Designing a minibinder for deoxyribose-phosphate aldolase

The target is deoxyribose-phosphate aldolase from a Clostridiales bacterium, possibly a single domain of the enzyme.

Target sequence: MTIQDILARCDHTLLRVDAAGAEIRSLCDQAINYGCASVCIPPCHVAGAKRYVGDRMKICTVAGFPNGYNTSGIKAAEAADAIANGADEVDMVINIAMVKDGVWGDVAADIAAVRKATAGYLLKVIIECCLLEEEEKRRLCRIR

Starting 70-residue binder: METLIEKLIKFLEENLDEIKELLEKGRVAALTVDEEGKVYIEYLKKEDDGLEIVAISLKKYSESKVIFLR

Predicted complex (target, then binder):
């Protein structure tokens, strides 16, 4: 396993709220040059980035980002819109409050709603490690 | 000025054997690099059906370029 093999597994990410199109294109150029797996960018840049990279790089974006407390229907709509705009992958943020309330069925339903909206595409479920206890993180890894 | 990918490469050059061992045992879910060049190792399980679960600090995720290792 080489450094190049490791870079090929990386998602090169820029999600700063004021990231301009030129910064997104520079991110894409770096990801292509180093053979990264994808770029992860704000939803508003997806269509432009997809036009810029074509088939040379996968585009990842986010849903429910960064707070995760959007309703499940809105997260699903964000994810579907991103795919319609050319995203190849979606990173969703879980509802951290549902985890704290111990309502695990609702946590699973939130993930399932977005999974349905992203059927056939890679979905990553982002868990905020700074706000979760180790047991909560372990429980989330067991959710189907 | 050094890019986040160049900082990651330096980290990998210095720690490649450890990172390779973690990857071979399926223990690394993500590597992240913040604007200051600090590299963090996160551990989480991957699923086969195109669903992945990744533990990371959302503050760093939203404020700086982040590189995930899938």
């Amino acid at each position: 396993m080489t450094i190049q093999d490791i870079l090929a597994r990386c998602d090169h990410t820029l999600l700063r709220v004021d990231a301009a199109g030129a910064e997104i294109r520079s991110l894409c150029d770096q990801a292509i040059n180093y053979g990264c797996a994808s770029v992860c960018i704000p939803p508003c840049h997806v269509a432009g980035a997809k036009r810029y990279v074509g088939d040379r790089m996968k585009i990842c974006t986010v849903a429910g980002f960064p707070n995760g407390y959007n309703t499940s229907g809105i997260k699903a709509a964000e994810a579907a819109d991103a795919i319609a705009n050319g995203a190849d992958e979606v990173d969703m943020v879980i509802n951290i409050a549902m985890v704290k309330d111990g309502v695990w069925g609702d946590v699973a339903a939130d993930i399932a709603a977005v999974r349905k909206a992203t059927a056939g595409y890679l979905l990553k479920v982002i868990i905020e490690c700074c706000l979760l206890e180790e047991e909560e993180k372990r429980r989330l890894c067991r959710i189907r | 000025m050094e890019t986040l990918i160049e900082k990651l490469i330096k980290f990998l050059e210095e720690n490649l054997d450890e990172i390779k061992e973690l990857l071979e045992k399926g223990r690394v879910a993500a590597l992240t690099v913040d604007e200051e060049g600090k590299v963090y190792i996160e551990y989480l399980k991957k699923e086969d059906d195109g669903l992945e679960i990744v533990a990371i600090s959302l503050k760093k995720y939203s404020e700086s370029k982040v590189i995930f290792l899938r």

The site spans the target's N-terminal helix, strands around Asp11 and Val125, and neighboring loops and helices. The binder lays its first helix against the target's Ile3, Ile6 and Tyr34, and pairs two stretches of backbone with the strands. All structures and effects on binding here are computed estimates, not measurements.

Each step makes one substitution in the binder and compares it with the best design so far. Substituted residues are the binder's, and the residues they touch are the target's.

1. Ser62, in the binder's second helix, rests against Phe65. How does Ser62Tyr affect binding? Negligibly, the prediction suggests. The ring keeps Phe65 and reaches Val17, so there seems to be room here but little reward for filling it. Serine stays.

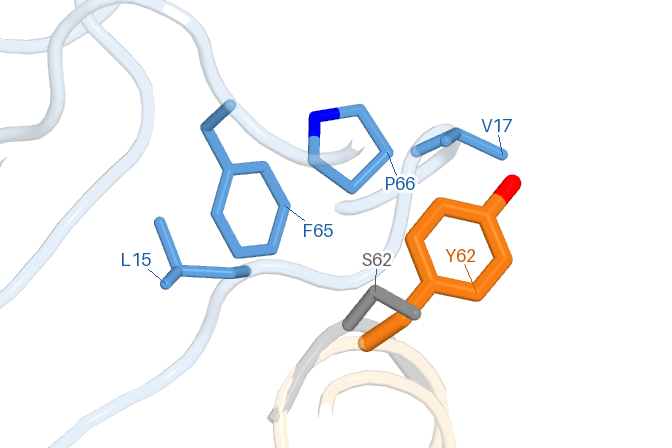
Ser62Tyr beside the target's Leu15, Val17, Phe65 and Pro66, with the old side chain gray, the new one orange and target residues blue. Each close-up shows one of several predicted models, with close polar atoms joined by dashes; the text follows the consensus of the predictions, so the two can differ.

2. Lys20, in the first helix, lies against Met1. Is Lys20Arg expected to keep, gain or lose binding? It is likely to keep it. Arginine adds a hydrogen bond to the Met1 backbone, perhaps worth little at a flexible chain end. Lysine stays.

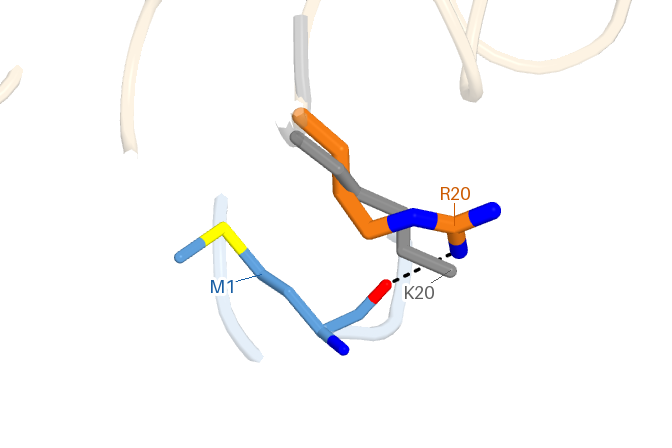
Lys20Arg beside the target's Met1.

3. Ala55, in a loop, grazes Ile127 and Cys129. Does Ala55Phe do anything to binding? Not really; it is predicted to be neutral. The ring fits against Ile127, Lys137, Leu140 and Cys141, yet the added contact brings no evident advantage. Alanine stays.

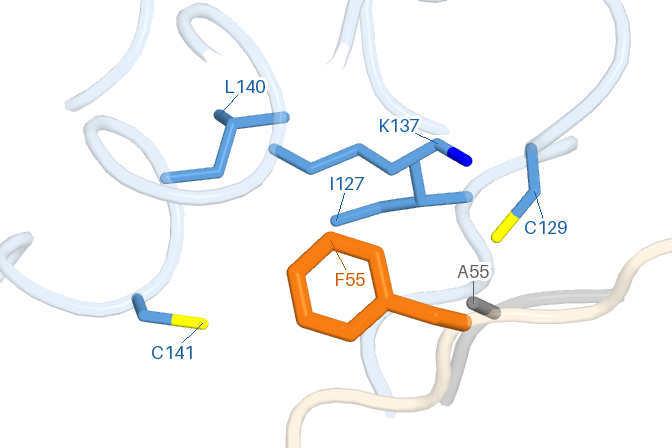
Ala55Phe with the target's Ile127, Cys129, Lys137, Leu140 and Cys141.

4. Glu52, in the same loop, touches Leu122 and Lys124 and pairs its backbone with Leu123 and Val125. Is Glu52Asp deleterious? No, it is predicted to be advantageous, and it is carried forward. Aspartate keeps only Lys124 and Val125. Elsewhere, the binder's Asp49 gains a salt bridge to Arg144 and its Leu4 meets His12, while its Tyr61 loses a hydrogen bond to Asp91. The shorter acid may let the binder settle differently.

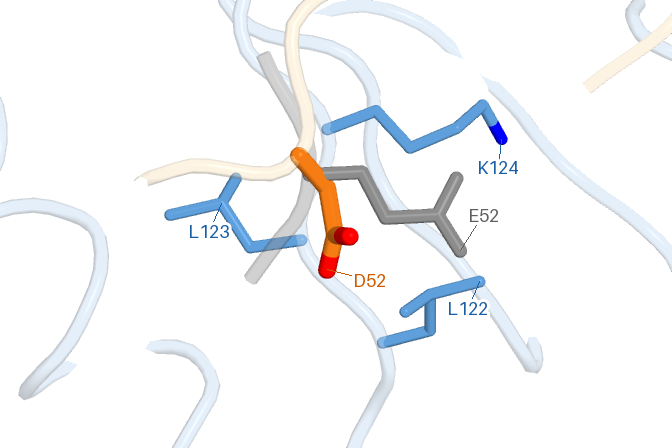
Glu52Asp with the target's Leu122, Leu123 and Lys124.

5. Tyr61, in the second helix, now contacts Thr13 and Phe65. Would Tyr61Met outcompete the best design so far? Plausibly it would, as modelled, and it is adopted. Methionine nestles among Leu15, Phe65 and Ile126, and the binder's Glu42 gains a salt bridge to Lys137. A flexible nonpolar chain probably suits this hydrophobic patch better than a rigid ring with a polar tip.

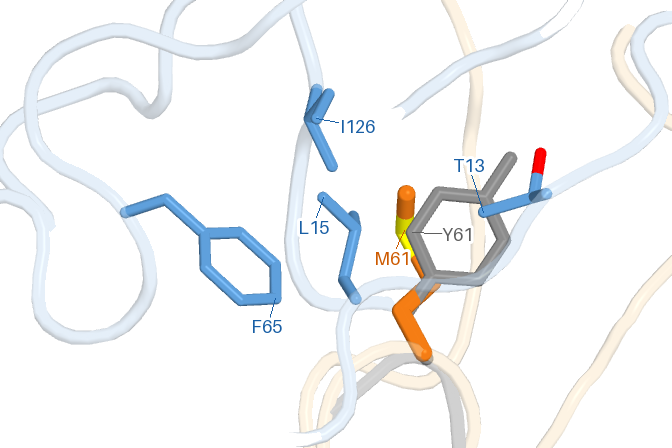
Tyr61Met among the target's Thr13, Leu15, Phe65 and Ile126.

6. Leu58, also in the second helix, touches Phe65, Pro66, Val93 and Glu128, and its backbone bonds to Glu128. What is the impact of Leu58Ala? Positive, by prediction, so it is kept. Alanine retains Phe65, Pro66 and the backbone bond. The binder's Ser57 now hydrogen-bonds to Glu128 and its Val54 reaches Ile126, suggesting that less bulk lets the adjoining loop sit more snugly.

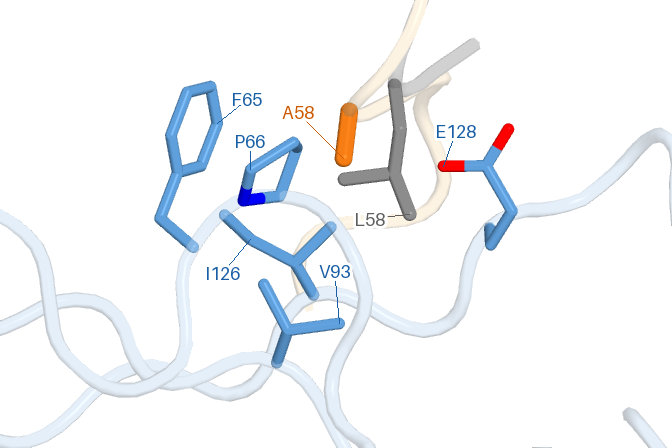
Leu58Ala with the target's Phe65, Pro66, Val93, Ile126 and Glu128.

7. Asp49, in a loop, now only brushes Arg144. Should Asp49Pro keep, gain or lose binding? It is expected to lose binding and is dropped. Proline makes no lasting target contact. Removing a negative charge near arginine, or stiffening the loop, could be responsible.

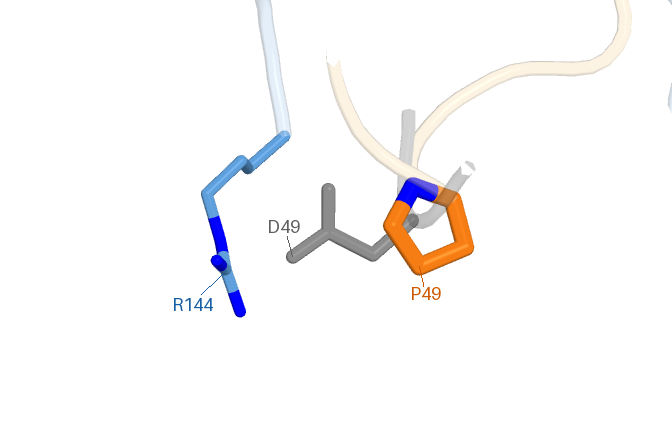
Asp49Pro near the target's Arg144.

8. Leu16, in the first helix, leans on Ile3. Does Leu16Lys change binding at all? Yes, it is predicted to weaken it, so leucine stays. Lysine finds no stable partner, and the binder's Leu69 loses Cys10. A charged side chain is probably a poor cover for this hydrophobic surface.

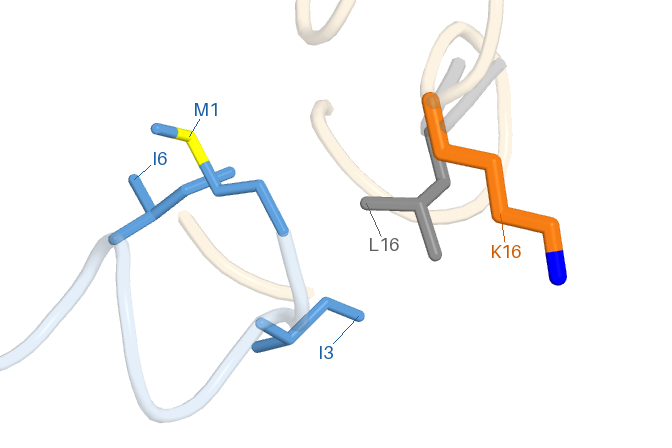
Leu16Lys near the target's Met1, Ile3 and Ile6.

9. Ile56, in a loop, makes backbone hydrogen bonds with Glu128 and Cys129. Is Ile56Val harmful to binding? No, it is computed to be neutral. Valine keeps the Glu128 bond but not the other. The position seems to work mainly through its backbone, which either branched residue can present. Isoleucine stays.

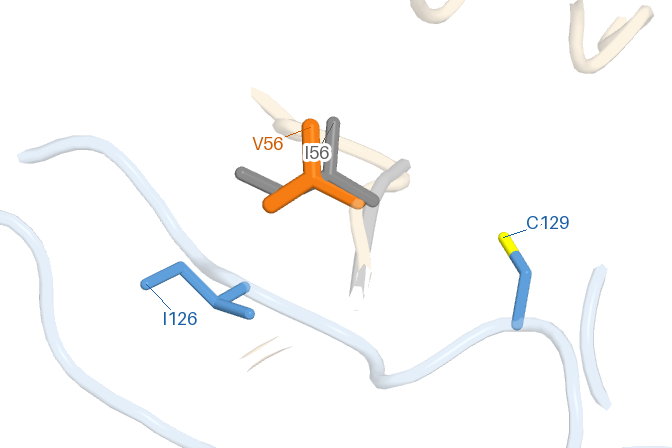
Ile56Val with the target's Ile126 and Cys129.

10. Ile5, in the first helix, sits against His12, Gln30 and Tyr34. Would Ile5Phe outcompete the best design so far? No, it is predicted to lose by a wide margin and is discarded. The ring keeps those partners and adds Leu7, but the binder's Leu8 and Ile9 lose Leu7 and its Leu4 loses His12. The extra bulk may lever the helix away.

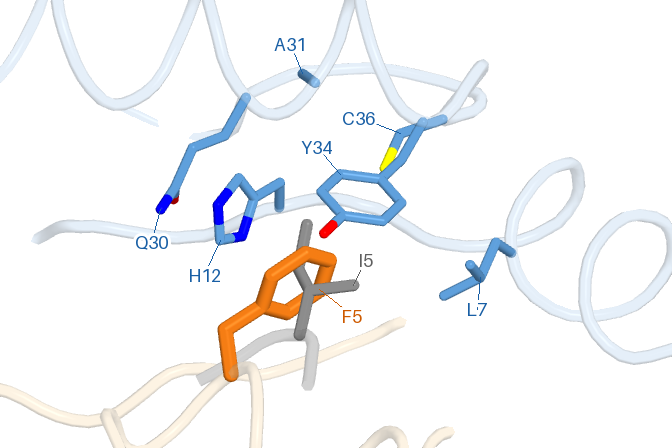
Ile5Phe among the target's Leu7, His12, Gln30, Ala31, Tyr34 and Cys36.

11. Ala55 now rests on Ile127. How does Ala55Val affect binding? Negatively, the prediction says, so alanine stays. Valine keeps Ile127 and adds Cys129. Phenylalanine was tolerated in an earlier design, so size alone is an unlikely cause; branching right beside the backbone may be the difficulty.

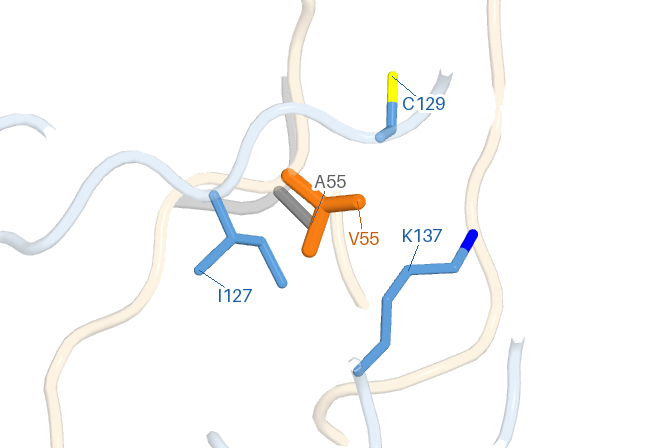
Ala55Val with the target's Ile127, Cys129 and Lys137.

12. Asp52 lies against Lys124 and pairs its backbone with Val125. Is Asp52Ser likely to keep, gain or lose binding? It is predicted to lose a great deal and is set aside. Serine pairs with both Leu123 and Val125 but leaves Lys124, while the binder's Leu44, Leu51 and Val54 each lose a nonpolar contact. Both glutamate and aspartate reach Lys124, so an acid beside that lysine may matter as well as shortness.

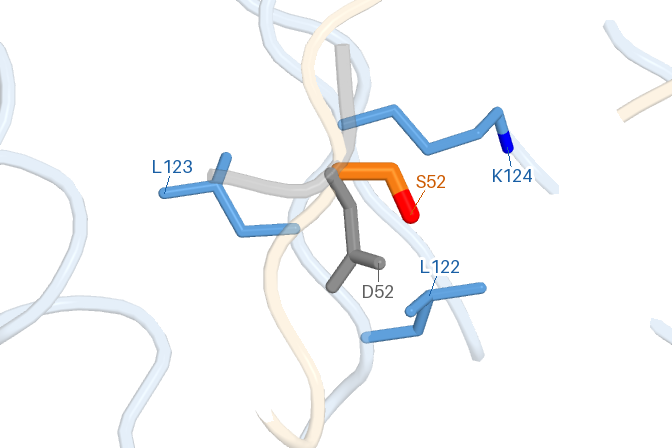
Asp52Ser with the target's Leu122, Leu123 and Lys124.

13. Glu6, in the first helix, scarcely meets Tyr34. Does Glu6Met do anything to binding? Yes, it weakens the predicted binding sharply, so glutamate stays. Methionine is just as peripheral, although farther away the binder's Leu51 loses Ile143 and its Val54 loses Ile126. The local contacts do not explain the drop.

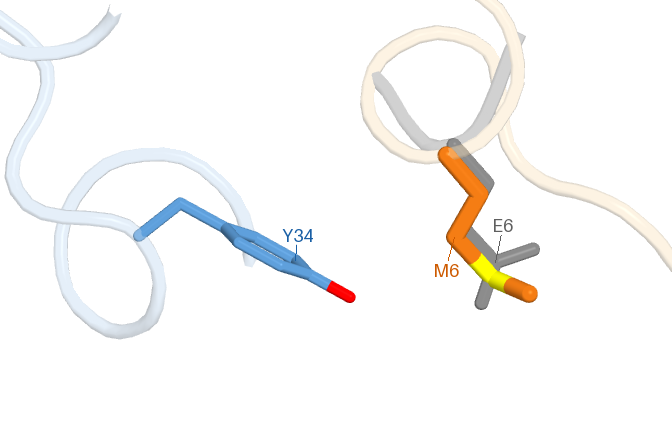
Glu6Met near the target's Tyr34.

14. Glu63, in the second helix, makes glancing contact with Arg16. Is Glu63Arg deleterious? Yes, strongly so in the prediction, and it is rejected. Arginine also hardly touches Arg16, and the binder's Val54 loses Ile126. Replacing an opposite charge with a like one could hurt even at a distance, though the contacts offer little evidence.

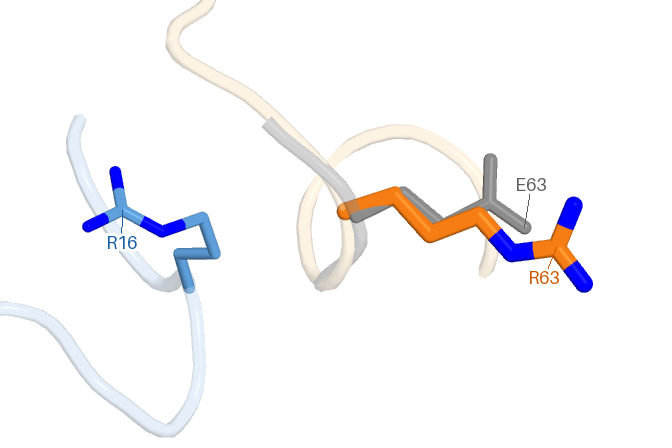
Glu63Arg near the target's Arg16.

15. Glu42, in the second strand, touches Cys129 and forms a salt bridge with Lys137. Would Glu42Met outcompete the best design so far? No, it is expected to fall far behind, so glutamate stays. Methionine keeps Cys129 but cannot form the salt bridge, the likeliest source of the loss.

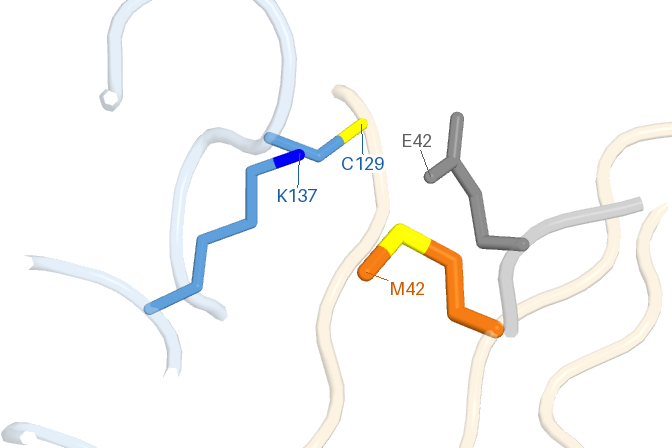
Glu42Met with the target's Cys129 and Lys137.

16. Gly50, in a loop, lightly touches Ile143 and Arg144. What is the impact of Gly50Arg? Strongly negative, by prediction, so glycine stays. Arginine merely skims Arg115. The loop may need glycine's backbone freedom, or a positive charge may be unwelcome near the target's arginines.

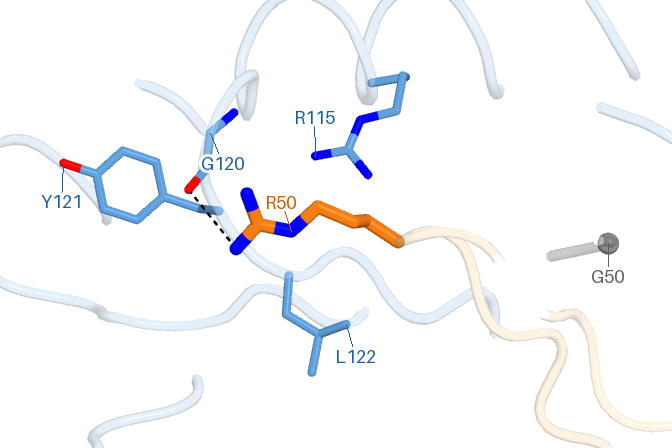
Gly50Arg, with the old binder laid onto the new pose, near the target's Arg115, Gly120, Tyr121 and Leu122.

The best design overall is Glu52Asp + Tyr61Met + Leu58Ala, reached in step 6. It is predicted to bind far better than the starting design, with a confidently modelled interface.

Final sequence: METLIEKLIKFLEENLDEIKELLEKGRVAALTVDEEGKVYIEYLKKEDDGLDIVAISAKKMSESKVIFLR

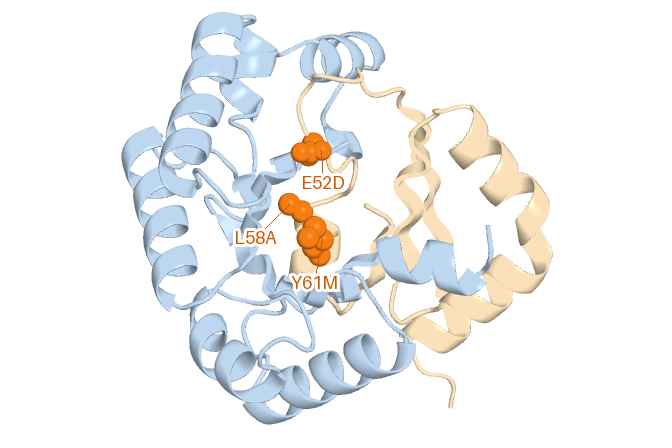
The final complex, with the target pale blue, the binder pale orange and the side chains that differ from the start as orange spheres.

What does this target want from a binder? The predictions favor an interface built on two runs of backbone pairing: binder residues 52–56 along the target's Val125–Cys129, and binder residues 66–70 along its Arg9–Thr13. The binder's Arg70, not varied here, also forms salt bridges with the target's Asp11 and Glu89.

Around that frame, they favor nonpolar side chains of modest size: the binder's Ile5 against the target's His12, Gln30 and Tyr34, Leu16 on Ile3, a small Ala58 by Phe65 and Pro66, and a flexible Met61 among Leu15, Phe65 and Ile126. They also favor acids facing the target's lysines, with the binder's Asp52 at Lys124 and Glu42 at Lys137.

The predictions disfavor an aromatic ring at binder position 5, lysine at 16, valine at 55, and the replacements tried for Glu6, Asp49, Gly50 and Glu63, even though those four hardly touch the target. Larger side chains at 20, 55 and 62 can add contacts without improving predicted binding, so fit and charge appear to be better guides than added contact.